# Fitting a nanobody to a GrpB family protein

A helix leucine, flanked by charged residues, gave this site its character. It lay beside a strand of the target, a GrpB family protein from Alphaproteobacteria. All structures and binding effects here were computed, not measured.

Target: MVELTEHAPEWADQFEDEALRISRVLGDNLTSIHHIGSTAVPGLVAKPIIDLMAEVASLEACDQAQPAMQLLGYEAMGAYGIPGRRYFRKFNADRRRTHHLHVFLNGSDHAIRHLAFRDYLIAHPETAGEYGNLKRKLSKIDGGDWDSYVSGKEKFINSTERLALTWVAGRGE

Starting nanobody: QVQLVESGGGLVQAGGSLRLSCAASGSSGKGRVMGWYRQAPGKQRELVAAITSKGTIYYADSVKGRFTLSRDNAKNTVYLQMNSLKPEDTAVYYCNVLNNYRYWGQGTQVTVSS

The predicted pose of the binder on its target:
Amino acid sequence: MVELTEHAPEWADQFEDEALRISRVLGDNLTSIHHIGSTAVPGLVAKPIIDLMAEVASLEACDQAQPAMQLLGYEAMGAYGIPGRRYFRKFNADRRRTHHLHVFLNGSDHAIRHLAFRDYLIAHPETAGEYGNLKRKLSKIDGGDWDSYVSGKEKFINSTERLALTWVAGRGE
Amino acid sequence: QVQLVESGGGLVQAGGSLRLSCAASGSSGKGRVMGWYRQAPGKQRELVAAITSKGTIYYADSVKGRFTLSRDNAKNTVYLQMNSLKPEDTAVYYCNVLNNYRYWGQGTQVTVSS
């Protein structure tokens, strides 16, 4: 079952609290940490899971931090299908996912794509609205099974990401 | 790129007090998590205290009850009042904001003599 929540202003605060906890664990290895994903886009309906993205100087040092990340409640998932990523999931006491952490090397194309996608949707509320409507439609199909929900969004995400990357390139000079 | 300048360090006897200041240039500190870090020789830089956009304050266990963090939004400045200082507080103190960890200032030296 996929449950969607209307955008909550508190998600930005939840990001800041968690980013601070993660920064204590990653220490000098951490060079940036960002709120990404749908919870970072005002007005966009989302699952209430805070997606964070960190850029680090060393993935090896990130791997060495896994025991400390576990003390914060994170499960280390390795690359989880994306080469050059370290992926972590955090659960609350009710065993519901509350946070996802994506870790990349400084300057990774994956990090750039995540930021471009977020920034594009923030700057284009009409596109964010279309995305929200797509999510609502997909969440109601036949009990909202997870694989169908994810695959149904894929075309929108891929095309929008391409637009976002072009748009960012035109802005950044 | 955010410019942050630390000041207020010095030499003080154990049990003494110091107040550190961190001035951010432009709008660097507005609406951001700001924090103080310290690094003793041969050790990693560690978070000492931080304040979130909403004003929630975190302190490392080693400084709770002795250090007080405050923010002056009008001056874009964060202060760390350090009381009851101990020799183990000796370090270079740095300030920074969330998402600026690629760039660190020179810091301000705090030396606590026994």

Numbering is sequential along each chain, without an antibody scheme. That leucine, target L20, initially touched binder V33 and A50. Binder S53 hydrogen-bonded to target E16, binder Y58 leaned on target R24, and CDR3 lay against target residues 30 to 34.

## G to P at position 29, N to G at position 100

Together, these mutations were predicted to boost binding, and the mutant became the incumbent. Neither position had held a steady contact. In a shifted pose, G100 in CDR3 made a main-chain hydrogen bond with target I33, while P29 in CDR1 stayed uninvolved. Glycine's flexibility may have let the backbones meet, though neither mutation was tested alone.

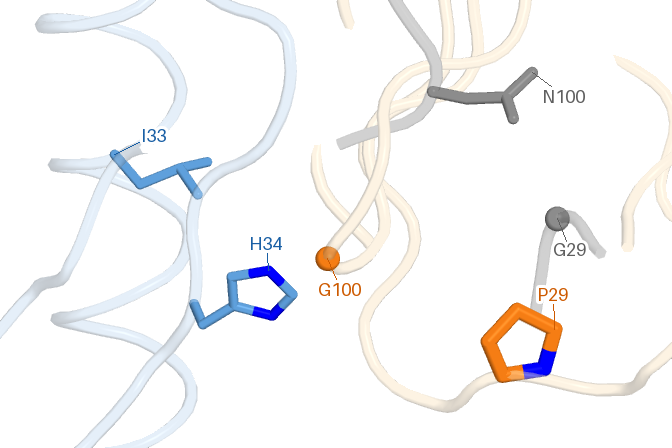
Mutations to P29 and G100 near target I33 and H34, with the old binder overlaid on the new pose (old side chains gray, new orange, target blue). Only one of the repeated predictions is pictured each time, with dashes for its possible hydrogen bonds; only those that persist from model to model count as bonds in the text.

## S to R at position 53, G to H at position 100, R to V at position 102

This mutant was far inferior by the score. S53 had bonded to target E16, and G100 and R102 to the target backbone. No reliable pose emerged, so the fate of those bonds was unknown.

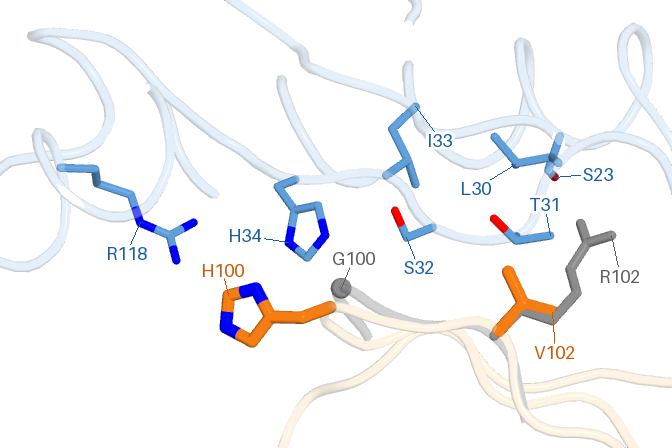
Mutations to H100 and V102, placed on the earlier pose near target L30 to H34.

## S to D at position 53

Aspartate here was predicted to destabilize the complex greatly. This CDR2 position kept its backbone bond to target E16 but lost serine's other hydrogen bond. Two carboxylates now sat close together, and their repulsion probably added to the cost.

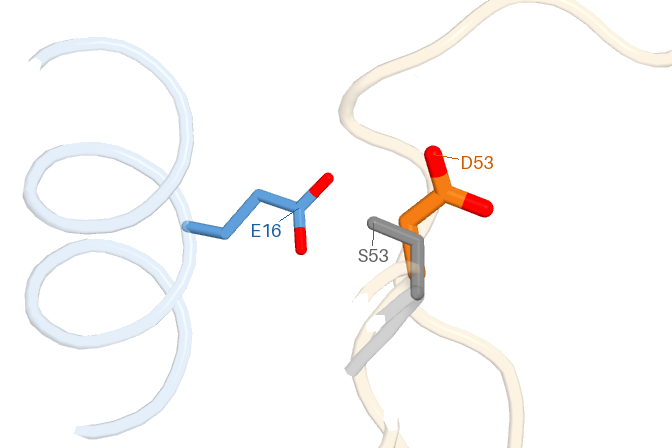
S to D at position 53, beside target E16.

## G to Y at position 100

With tyrosine, the modelled interface deteriorated sharply. The backbone bond to target I33 vanished, the ring only grazed target S32, and neighboring Y101 lost its packing. The loop apparently could not carry this bulk and stay against the strand.

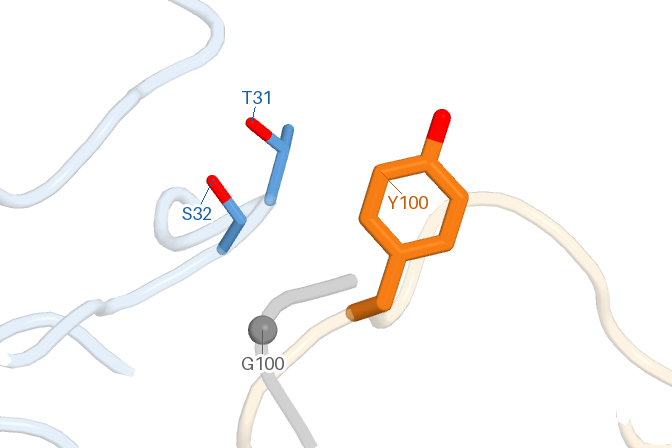
G to Y at position 100 near target T31 and S32, with the old binder overlaid on the new pose.

## Y to N at position 101

Asparagine left predicted binding about level, and the incumbent stayed. Tyrosine had rested on target S32 and H34, which asparagine merely brushed, suggesting that the aromatic packing contributed little.

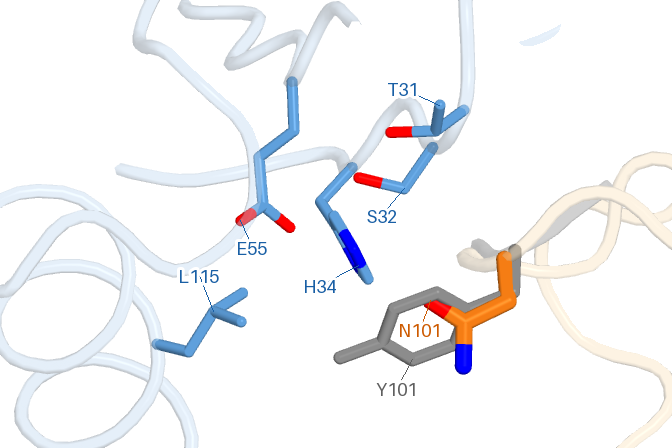
Y to N at position 101, near target T31, S32 and H34.

## Y to D at position 58

Aspartate here was predicted to stabilize the complex and was carried forward. Where tyrosine had simply leaned on target R24, D58 formed a salt bridge with it and also touched target L20. Elsewhere in CDR2, T52 reached target L20 and T56 bonded to target D17, though K54 lost its bridge to target D13. Charge complementarity was the likely benefit: this aspartate faced an arginine, whereas the one at position 53 had faced a glutamate.

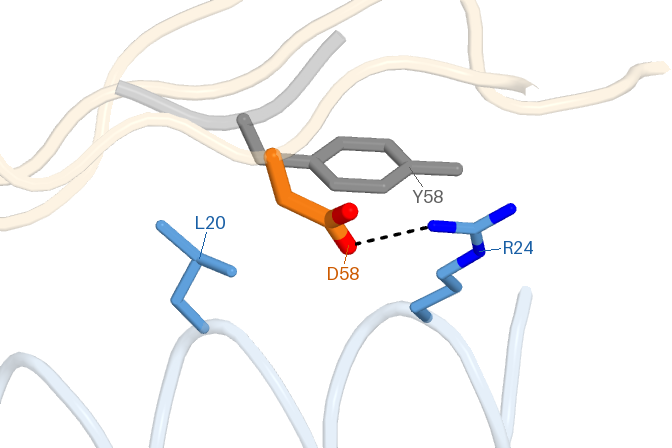
Y to D at position 58, with target L20 and R24.

## R to K at position 32, G to N at position 100

The pair was predicted to diminish binding greatly. K32 in CDR1 lost arginine's faint touch on target E16, and restoring N100 removed the backbone bond to target I33. The pose shifted, and CDR2 lost contacts with target L20 and D17. Losing glycine was a plausible cause, but was not isolated.

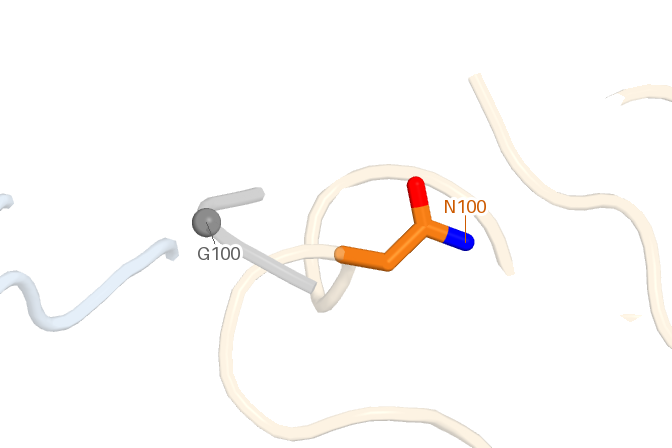
G to N at position 100, with the old binder overlaid on the new pose.

## L to T at position 98, G to R at position 100

By the score, this combination was far inferior. Both original residues had engaged target I33, one by packing and one through its backbone. The mutant could not be placed confidently, leaving no new contacts to interpret.

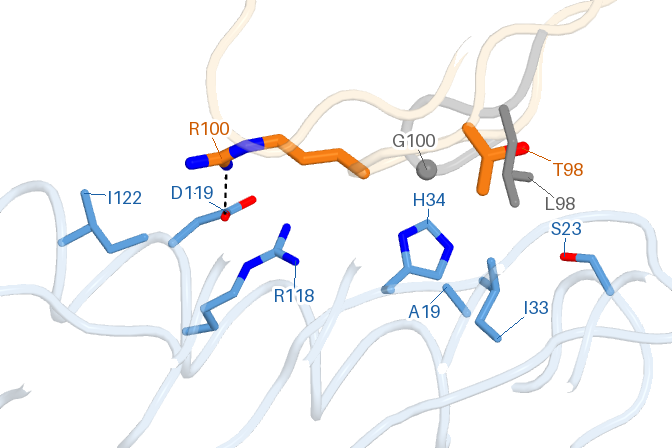
Mutations to T98 and R100, with target A19, S23, I33 and H34.

## L to S at position 98

Serine was predicted to diminish binding. Leucine had packed against target I33, whereas the small polar replacement found no lasting partner. Binder V33 and T52 also came away from target L20, so the leucine may have helped seat the wider hydrophobic patch.

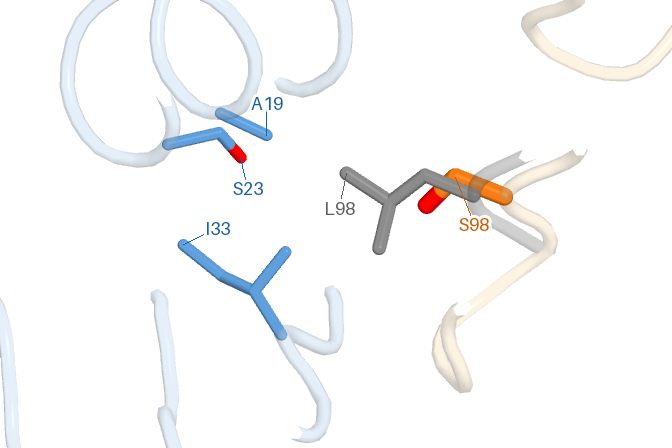
L to S at position 98, near target A19, S23 and I33.

## T to K at position 56, D to W at position 58, G to Y at position 100

The modelled interface deteriorated severely in this mutant. In a shifted pose, K56 traded a hydrogen bond for a salt bridge with target D17, but W58 touched target R24 without pairing with its charge. Y100 again lacked the backbone bond, and that mutation had already been very costly alone.

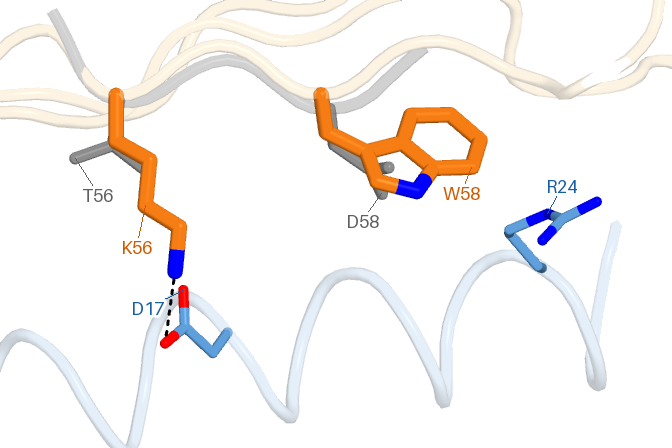
Mutations to K56 and W58 near target D17 and R24, with the old binder overlaid on the new pose.

## K to L at position 54, Y to V at position 59, L to R at position 98

These mutations were predicted to destabilize the complex severely. The original residues had contacted target D13, R24 and I33, respectively. Arginine may have suited the nonpolar surroundings of position 98 poorly, but without a trustworthy pose that remained a guess.

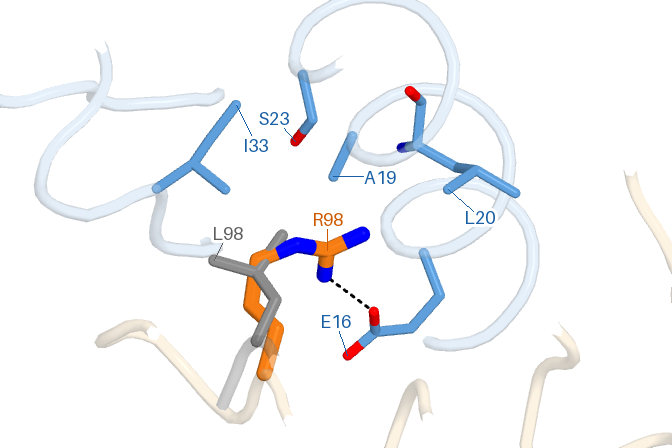
L to R at position 98, near target A19, L20 and I33.

## T to R at position 52, Y to T at position 101, R to M at position 102

This set proved far inferior by the score. R52 gained a salt bridge to target D17 but gave up threonine's contact with target L20, while binder T56 lost its hydrogen bond and D58 its packing. T101 only skimmed the strand, and M102 kept the backbone bond to target T31 but lost those to G27 and L30. No single mutation could be blamed.

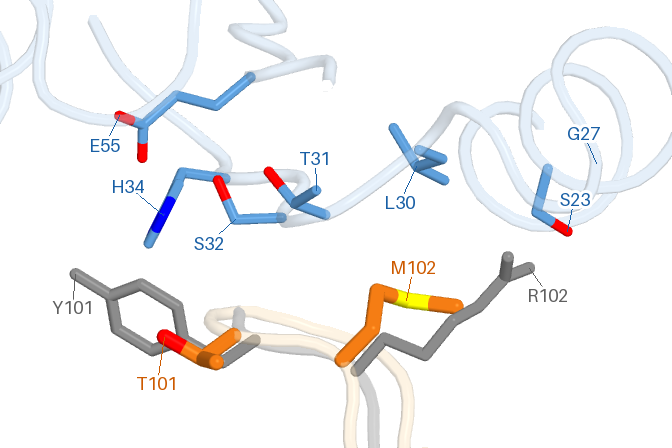
Mutations to T101 and M102, near target G27, L30, T31 and H34.

## Y to W at position 101

Tryptophan was predicted to diminish binding sharply. It retained tyrosine's contacts with target S32 and H34 and added L115. Across the interface, however, binder V33 and T52 left target L20 as binder L98 reached it. The larger ring may have disturbed how the nanobody sat on the helix.

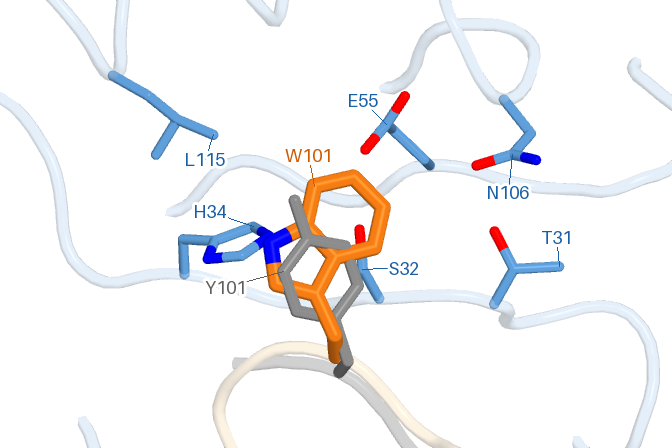
Y to W at position 101, with target S32, H34 and L115.

## Y to K at position 101, R to Q at position 102

The score was essentially unchanged by this pair, and the incumbent was kept. K101 made only glancing contact with the strand, again suggesting that the ring was dispensable. Q102 preserved arginine's hydrogen bonds to the backbone of target G27, L30 and T31, which evidently needed no positive charge at that position.

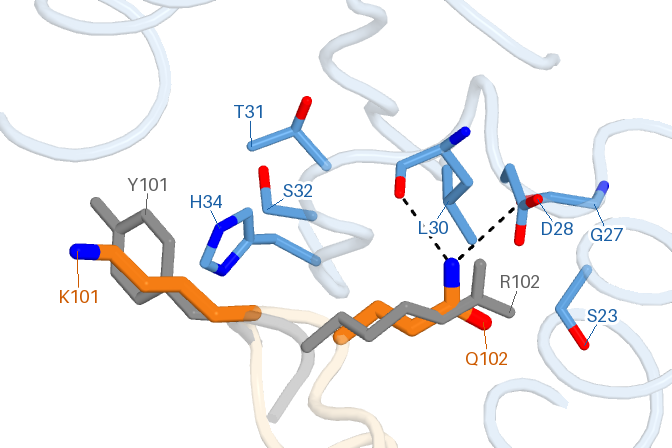
Mutations to K101 and Q102, near target G27, L30, T31 and S32.

## A to F at position 50, T to Q at position 56, R to N at position 102

Here the modelled interface deteriorated greatly. F50 still touched target L20, and N102 kept arginine's hydrogen bonds. But Q56 lost the bond to target D17, and binder T52 and D58 slipped off target L20. Crowding in CDR2 was one possible explanation, though the mutations were not separated.

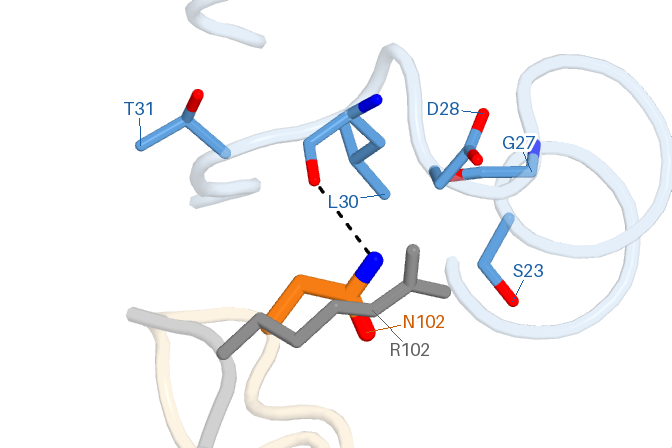
R to N at position 102, near target G27, L30 and T31.

## G to I at position 31, R to I at position 32, V to I at position 33

Three isoleucines in CDR1 were predicted to boost binding, and this mutant became the incumbent. Position 31 still made no steady contact. Binder I32 settled against target F15 and E16, where arginine had only grazed E16, and binder I33 extended valine's coverage of target L20 to A19. Binder K30 and K54 gained salt bridges to target E16 and D13, respectively, although A50 left target L20. Broader packing and charge pairing probably helped, with the credit belonging to the set.

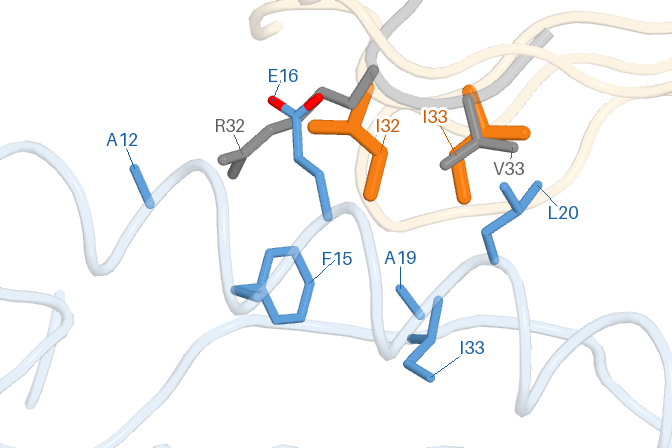
Mutations to binder I32 and I33, with target F15, E16, A19 and L20.

## The resulting nanobody

That last incumbent was the best overall, far superior to the start by the score and with a confidently predicted interface. It carried P29, I31, I32, I33, D58 and G100.

Final sequence: QVQLVESGGGLVQAGGSLRLSCAASGSSPKIIIMGWYRQAPGKQRELVAAITSKGTIDYADSVKGRFTLSRDNAKNTVYLQMNSLKPEDTAVYYCNVLNGYRYWGQGTQVTVSS

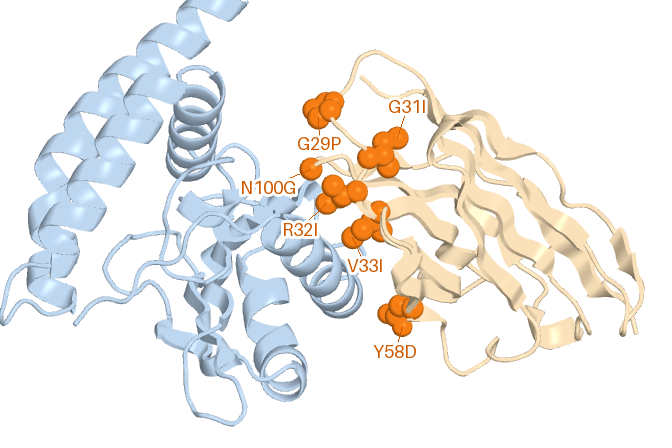
The final complex, with the target pale blue, the binder pale orange and the mutated side chains as orange spheres.

## What this target wants

Along the helix, the predictions favored nonpolar side chains at binder positions 32 and 33, covering target F15, A19 and L20, with compact T52 beside them. Around that patch they favored matched polar partners: binder S53 for target E16, T56 for target D17 and an acidic residue at 58 for target R24.

Along the strand, they favored leucine at 98 and glycine at 100, both meeting target I33, and a hydrogen-bond donor such as arginine or glutamine at 102. Position 101 tolerated polar replacements.

The changes to avoid, by these predictions, were an acid at 53, a small polar residue at 98, tryptophan at 101 and replacement of G100, a feature of several of the poorest mutants. A new salt bridge did not rescue mutants that also lost packing on target L20 and hydrogen bonds to the target backbone.